Engineer: What surface does the binder cover on this target, the MmcQ/YjbR family DNA-binding protein from Listeria grayi?

Analyst: It covers the N-terminal helix, a largely hydrophobic patch of strands and loops, and a neighboring histidine-bearing loop with charged residues nearby. The structures and binding effects here may look plausible, but all are computed rather than measured.

Engineer: The target sequence is: MCIVIVQHLKLLTLKGDLEMEKDILLLQKINKCLALPGTEEVFPFGAETHVLRLAEKMFALIHRMPTGELYMSLKCDPAKAEILMQEYRSIMPGYHLNKQHWITIVYHDDAATEVEAELEQKLIEASYRLVFYKLTKKKQQAFRLKYGGELFDKSE

The starting minibinder, our first baseline, is: ESPEVGVAMARGLAELVQKGELDAEEVADESVERFKRLRDELKQVARELEGEEEEQVRELAREFAASLDRNIAILERAKAEAAAQ

What happens when the binder carries L22→W + S31→G?

Analyst: It is a large predicted loss. In the baseline, binder loop residue L22 rests on target M58, while S31, in helix 2, packs against and hydrogen-bonds to target H96. The mutant cannot be placed reliably, so its contacts are unknown, and this pair alone cannot show which mutation is responsible.

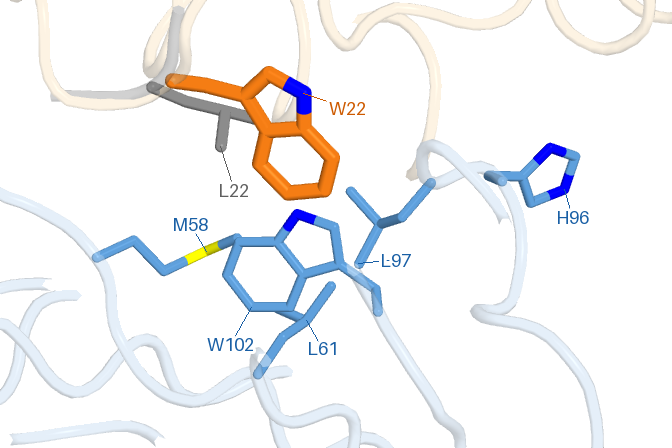
L22→W is overlaid on the baseline pose near target M58, L61, L97 and W102, with the old side chain gray, the new one orange and target residues blue. Dashes in these pictures mark polar contacts in a single prediction; a bond that most other predictions lack is treated as absent in the text.

Engineer: And S31→G + F35→W, both in helix 2?

Analyst: That mutant is much less likely to bind, by the model. Tryptophan still lies against target H96, as phenylalanine does, and binder L38 picks up target I5. Glycine, however, loses the serine's hydrogen bond and hardly reaches H96. It also tends to destabilize helices, which makes it a suspect, though the mutations are not separated here.

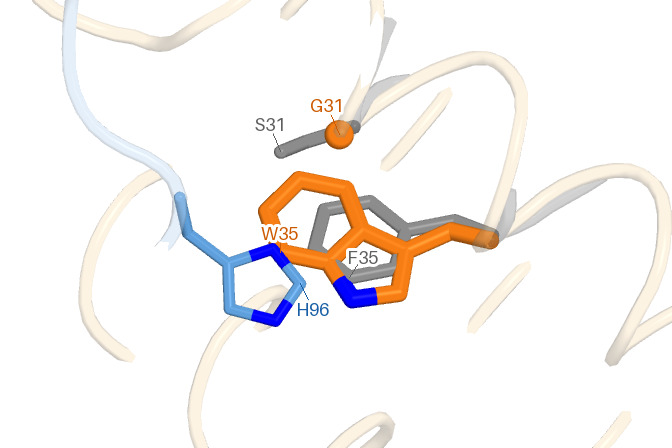
S31→G + F35→W is shown beside target H96.

Engineer: What about S31→A alone?

Analyst: It gives a predicted loss. Alanine stays against target H96 but has no hydroxyl to bond with it. Binder R34 forms a hydrogen bond to that histidine instead, while A28 stops packing on it. Since alanine suits helices, I infer that serine offers a useful local fit that R34 does not replace.

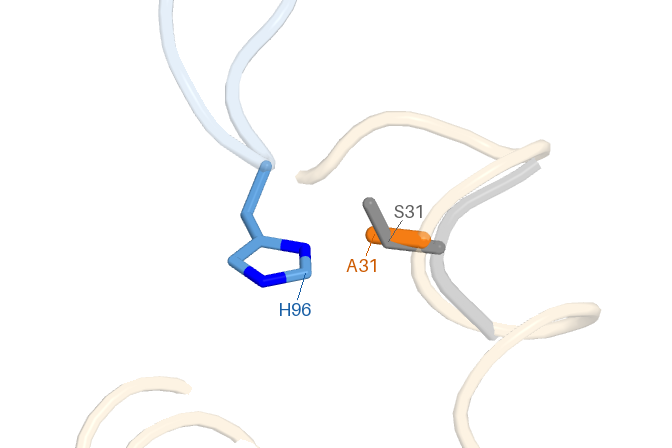
S31→A is shown with target H96.

Engineer: How does A28→H fare, in the loop before helix 2?

Analyst: The predicted loss is large. Binder A28 nestles against target H96 and L97 and makes a backbone-to-backbone hydrogen bond with H96. Histidine keeps all that and also reaches target K99, so the contacts do not explain the result. Its ring may crowd a tight spot.

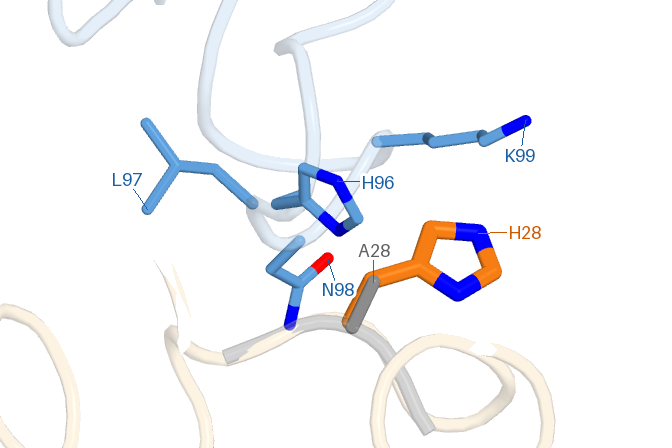
A28→H is shown among target H96, L97, N98 and K99.

Engineer: And A28→S?

Analyst: By the model, it is less likely to bind. The backbone hydrogen bond disappears, and serine only grazes target H96, L97 and N98. Serine is barely larger than alanine, so this site probably favors a nonpolar side chain as well as a small one.

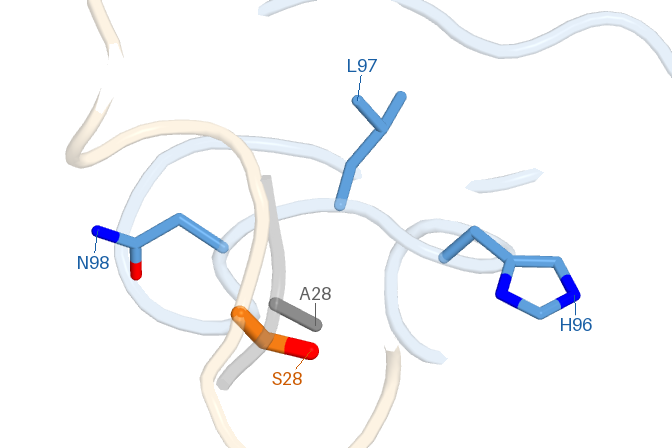
A28→S is shown near target H96, L97 and N98.

Engineer: What does E21→L + E41→D do?

Analyst: This is a predicted loss. In the binder's loop, leucine keeps the packing on target R53 and E56 and the backbone bond to M58, but cannot form glutamate's salt bridge with R53. In helix 2, D41 still touches target I5. Binder M9 and L13 also lose contact with target F45. The missing charge may matter, but neither mutation is isolated.

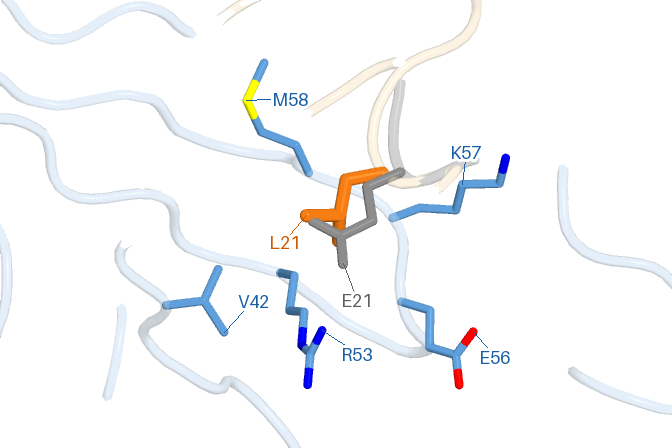
E21→L is shown with target R53, E56, K57 and M58.

Engineer: How about E21→D + Q44→V?

Analyst: The prediction is essentially unchanged. Aspartate preserves the salt bridge with target R53 and the backbone bond to M58, consistent with charge mattering more than length here. In helix 2, valine settles on target M1, which glutamine only brushes, and binder L38 meets target I5. With no net benefit, the starting design remains the baseline.

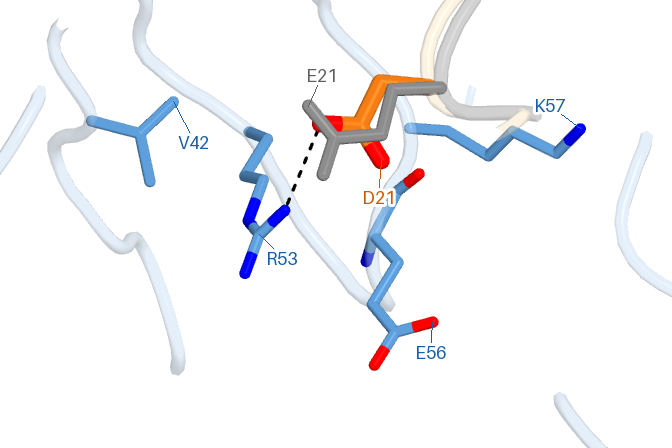
E21→D is shown with target V42, R53, E56 and K57.

Engineer: What is the outcome for A28→L?

Analyst: Leucine brings a large predicted loss. Alanine's snug fit against target H96 and L97 gives way to no dependable pose. Both bulky replacements fare worse than serine, which suggests too little room, even for a hydrophobic side chain.

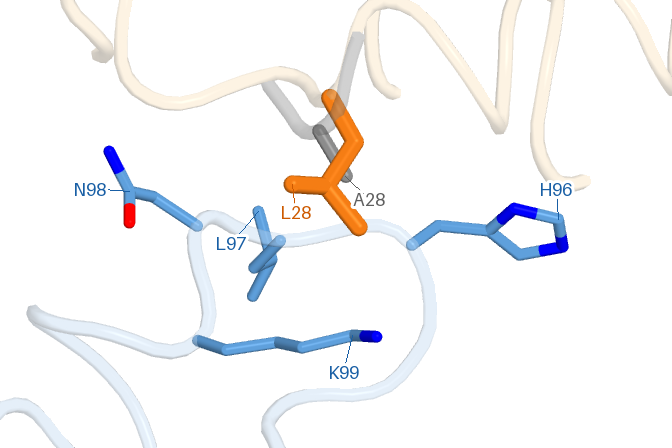
A28→L is shown near target H96, L97, N98 and K99.

Engineer: And L22→W by itself?

Analyst: It is far less likely to bind, by the model, and again no trustworthy pose emerges. So this mutation is enough to cause a large predicted loss without S31→G. The space where leucine meets target M58 probably cannot accommodate a broad, rigid indole ring.

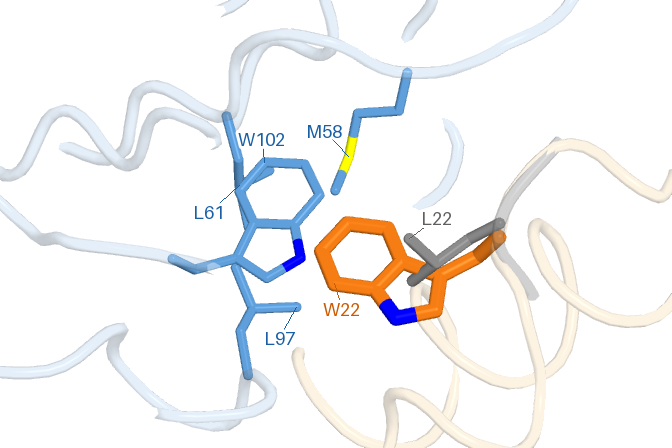
L22→W is overlaid on the baseline pose beside target M58, L61, L97 and W102.

Engineer: What comes of G12→A + A28→S?

Analyst: A predicted loss, as with A28→S alone. Serine again gives up the backbone bond to target H96. In helix 1, alanine packs on target P44, which glycine scarcely touches. Nearby contacts shuffle: binder M9 and L13 leave target F45 and binder E15 leaves P44, while binder R11 packs on F45 and M9 reaches target L61. G12→A offers no evident rescue.

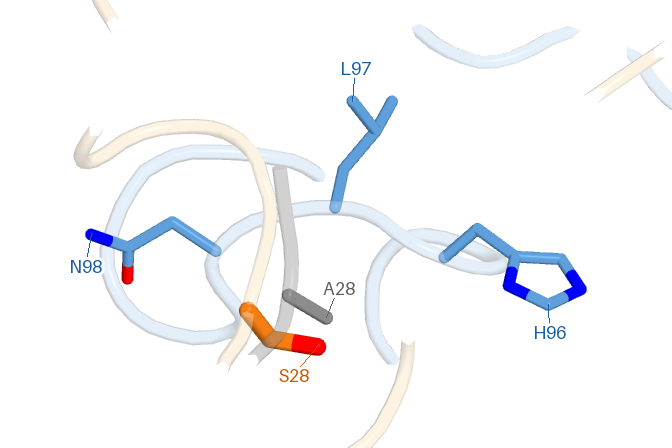
A28→S is shown against target H96, L97 and N98.

Engineer: What about A8→M + E54→D?

Analyst: That pair is a predicted gain and becomes the baseline. Binder A8, in helix 1, hardly reaches target F45, whereas methionine packs on both F45 and H63. In the loop before helix 3, aspartate keeps glutamate's salt bridge with target K10. A flexible hydrophobic chain filling spare room is the likelier explanation, though the pair leaves that unproven.

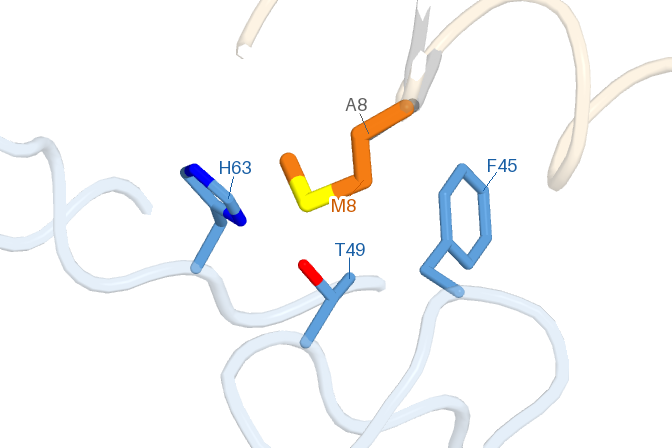
A8→M is shown with target F45, T49 and H63.

Engineer: On that baseline, what does F35→Y do?

Analyst: The mutant is more likely to bind, by the model, and is carried forward. Tyrosine retains the ring packing against target H96 and adds a hydrogen bond to it, while binder S31 loses its own. The histidine swaps partners, so the benefit may reflect better geometry. Evidently the serine's bond is not indispensable.

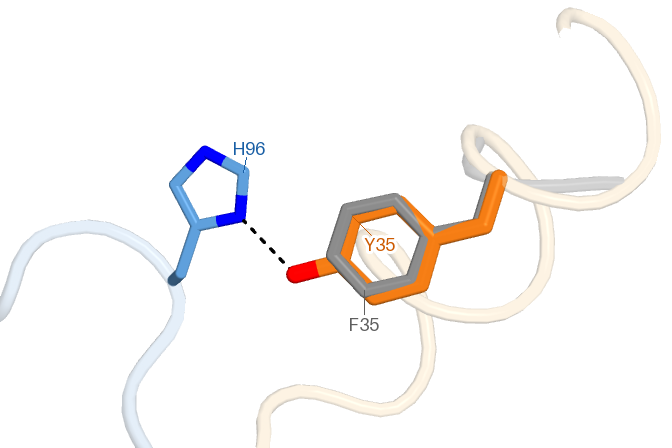
F35→Y is shown beside target H96.

Engineer: And adding M9→F + Y35→W?

Analyst: This yields a predicted gain and a new baseline. In helix 1, phenylalanine keeps methionine's contacts with target F45, Y95 and H96 and extends to L61 and H63, plausibly filling this ring-lined patch better. W35 packs on H96 without tyrosine's hydrogen bond, and binder S31 regains its bond. Neither mutation can take sole credit, but tryptophan's acceptance here points toward glycine as the trouble in S31→G + F35→W.

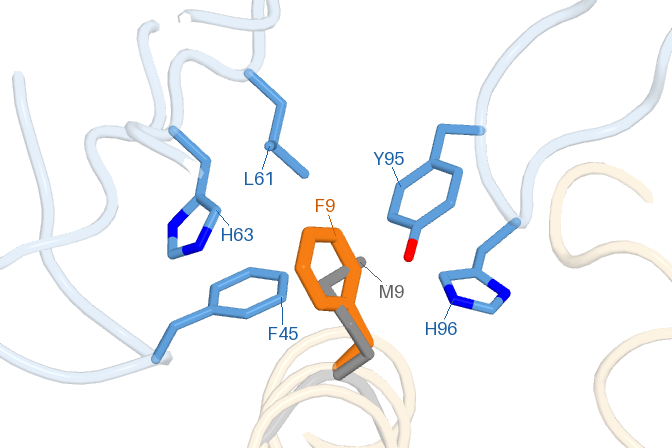
M9→F is shown among target F45, L61, H63, Y95 and H96.

Engineer: How does E4→Y + V27→I compare?

Analyst: It comes out as a predicted loss. In helix 1, tyrosine keeps the contact with target L12 and adds a hydrogen bond to target E48. In the loop, isoleucine skims target H96 and N98 just as valine does. Binder V5 and L22 also gain contact with target Y95 and W102, respectively. These added contacts leave the loss unexplained.

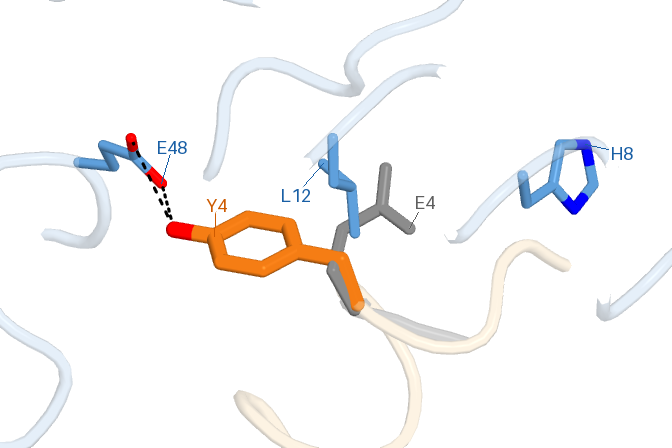
E4→Y is shown with target H8, L12 and E48.

Engineer: What happens with D23→Q + Q56→E?

Analyst: The model rates it less likely to bind. Binder loop residue D23 forms a salt bridge with target K134, whereas neutral glutamine loses it and only brushes target K57. In helix 3, position 56 stays against target T13. Binder L22 gains target W102, but binder E26 stops packing on target H101. The lost charge pair is a plausible cause, though not an isolated one.

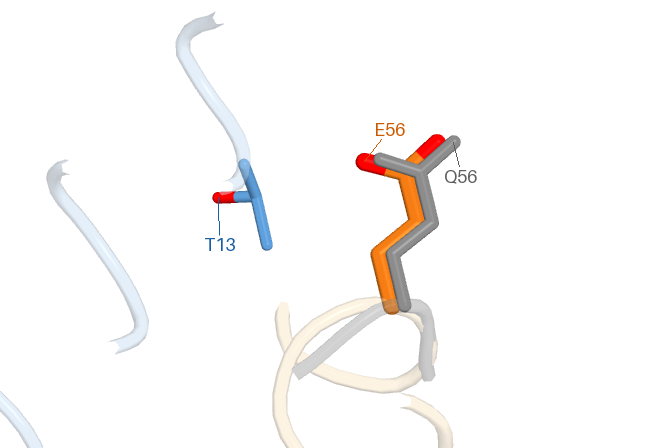
Q56→E is shown beside target T13.

Engineer: Which design is best overall?

Analyst: The one carrying A8→M + M9→F + F35→W + E54→D, a large predicted gain over the start, with a confidently modelled interface. Its sequence is: ESPEVGVMFARGLAELVQKGELDAEEVADESVERWKRLRDELKQVARELEGEEDEQVRELAREFAASLDRNIAILERAKAEAAAQ

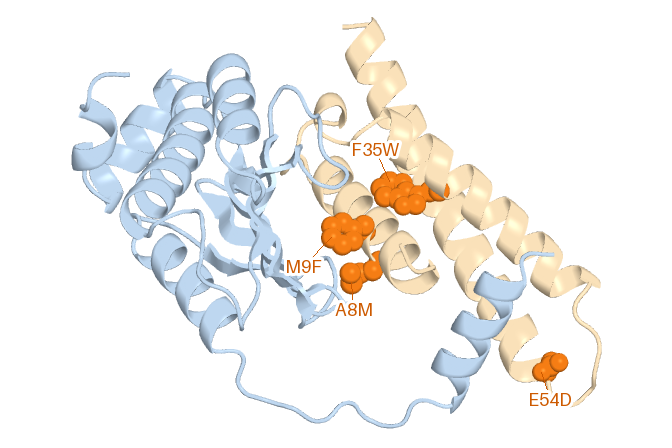
The whole final complex is shown with the target pale blue, the binder pale orange and the side chains that differ from the start as orange spheres.

Engineer: So what does this target want from a binder?

Analyst: The predictions favor substantial hydrophobic side chains at binder positions 8 and 9, methionine and phenylalanine here, over target F45, L61, H63 and Y95. Against target H96, they favor alanine at 28, serine at 31 and tyrosine or tryptophan at 35. In the binder's loop, they favor leucine at 22 and, less certainly, acids at 21 and 23 facing target R53 and K134. Binder L42, V45, L49, V57, L60 and F64 cover the target's N-terminal end and helix, though no mutant probes them.

The predictions argue against tryptophan at 22, bulk or polarity at 28, trimming the serine at 31, and probably neutralizing those loop acids. Extra contacts alone do not ensure a predicted gain: helix 1 appears to have room to fill, while the loop seems to need its close fit preserved.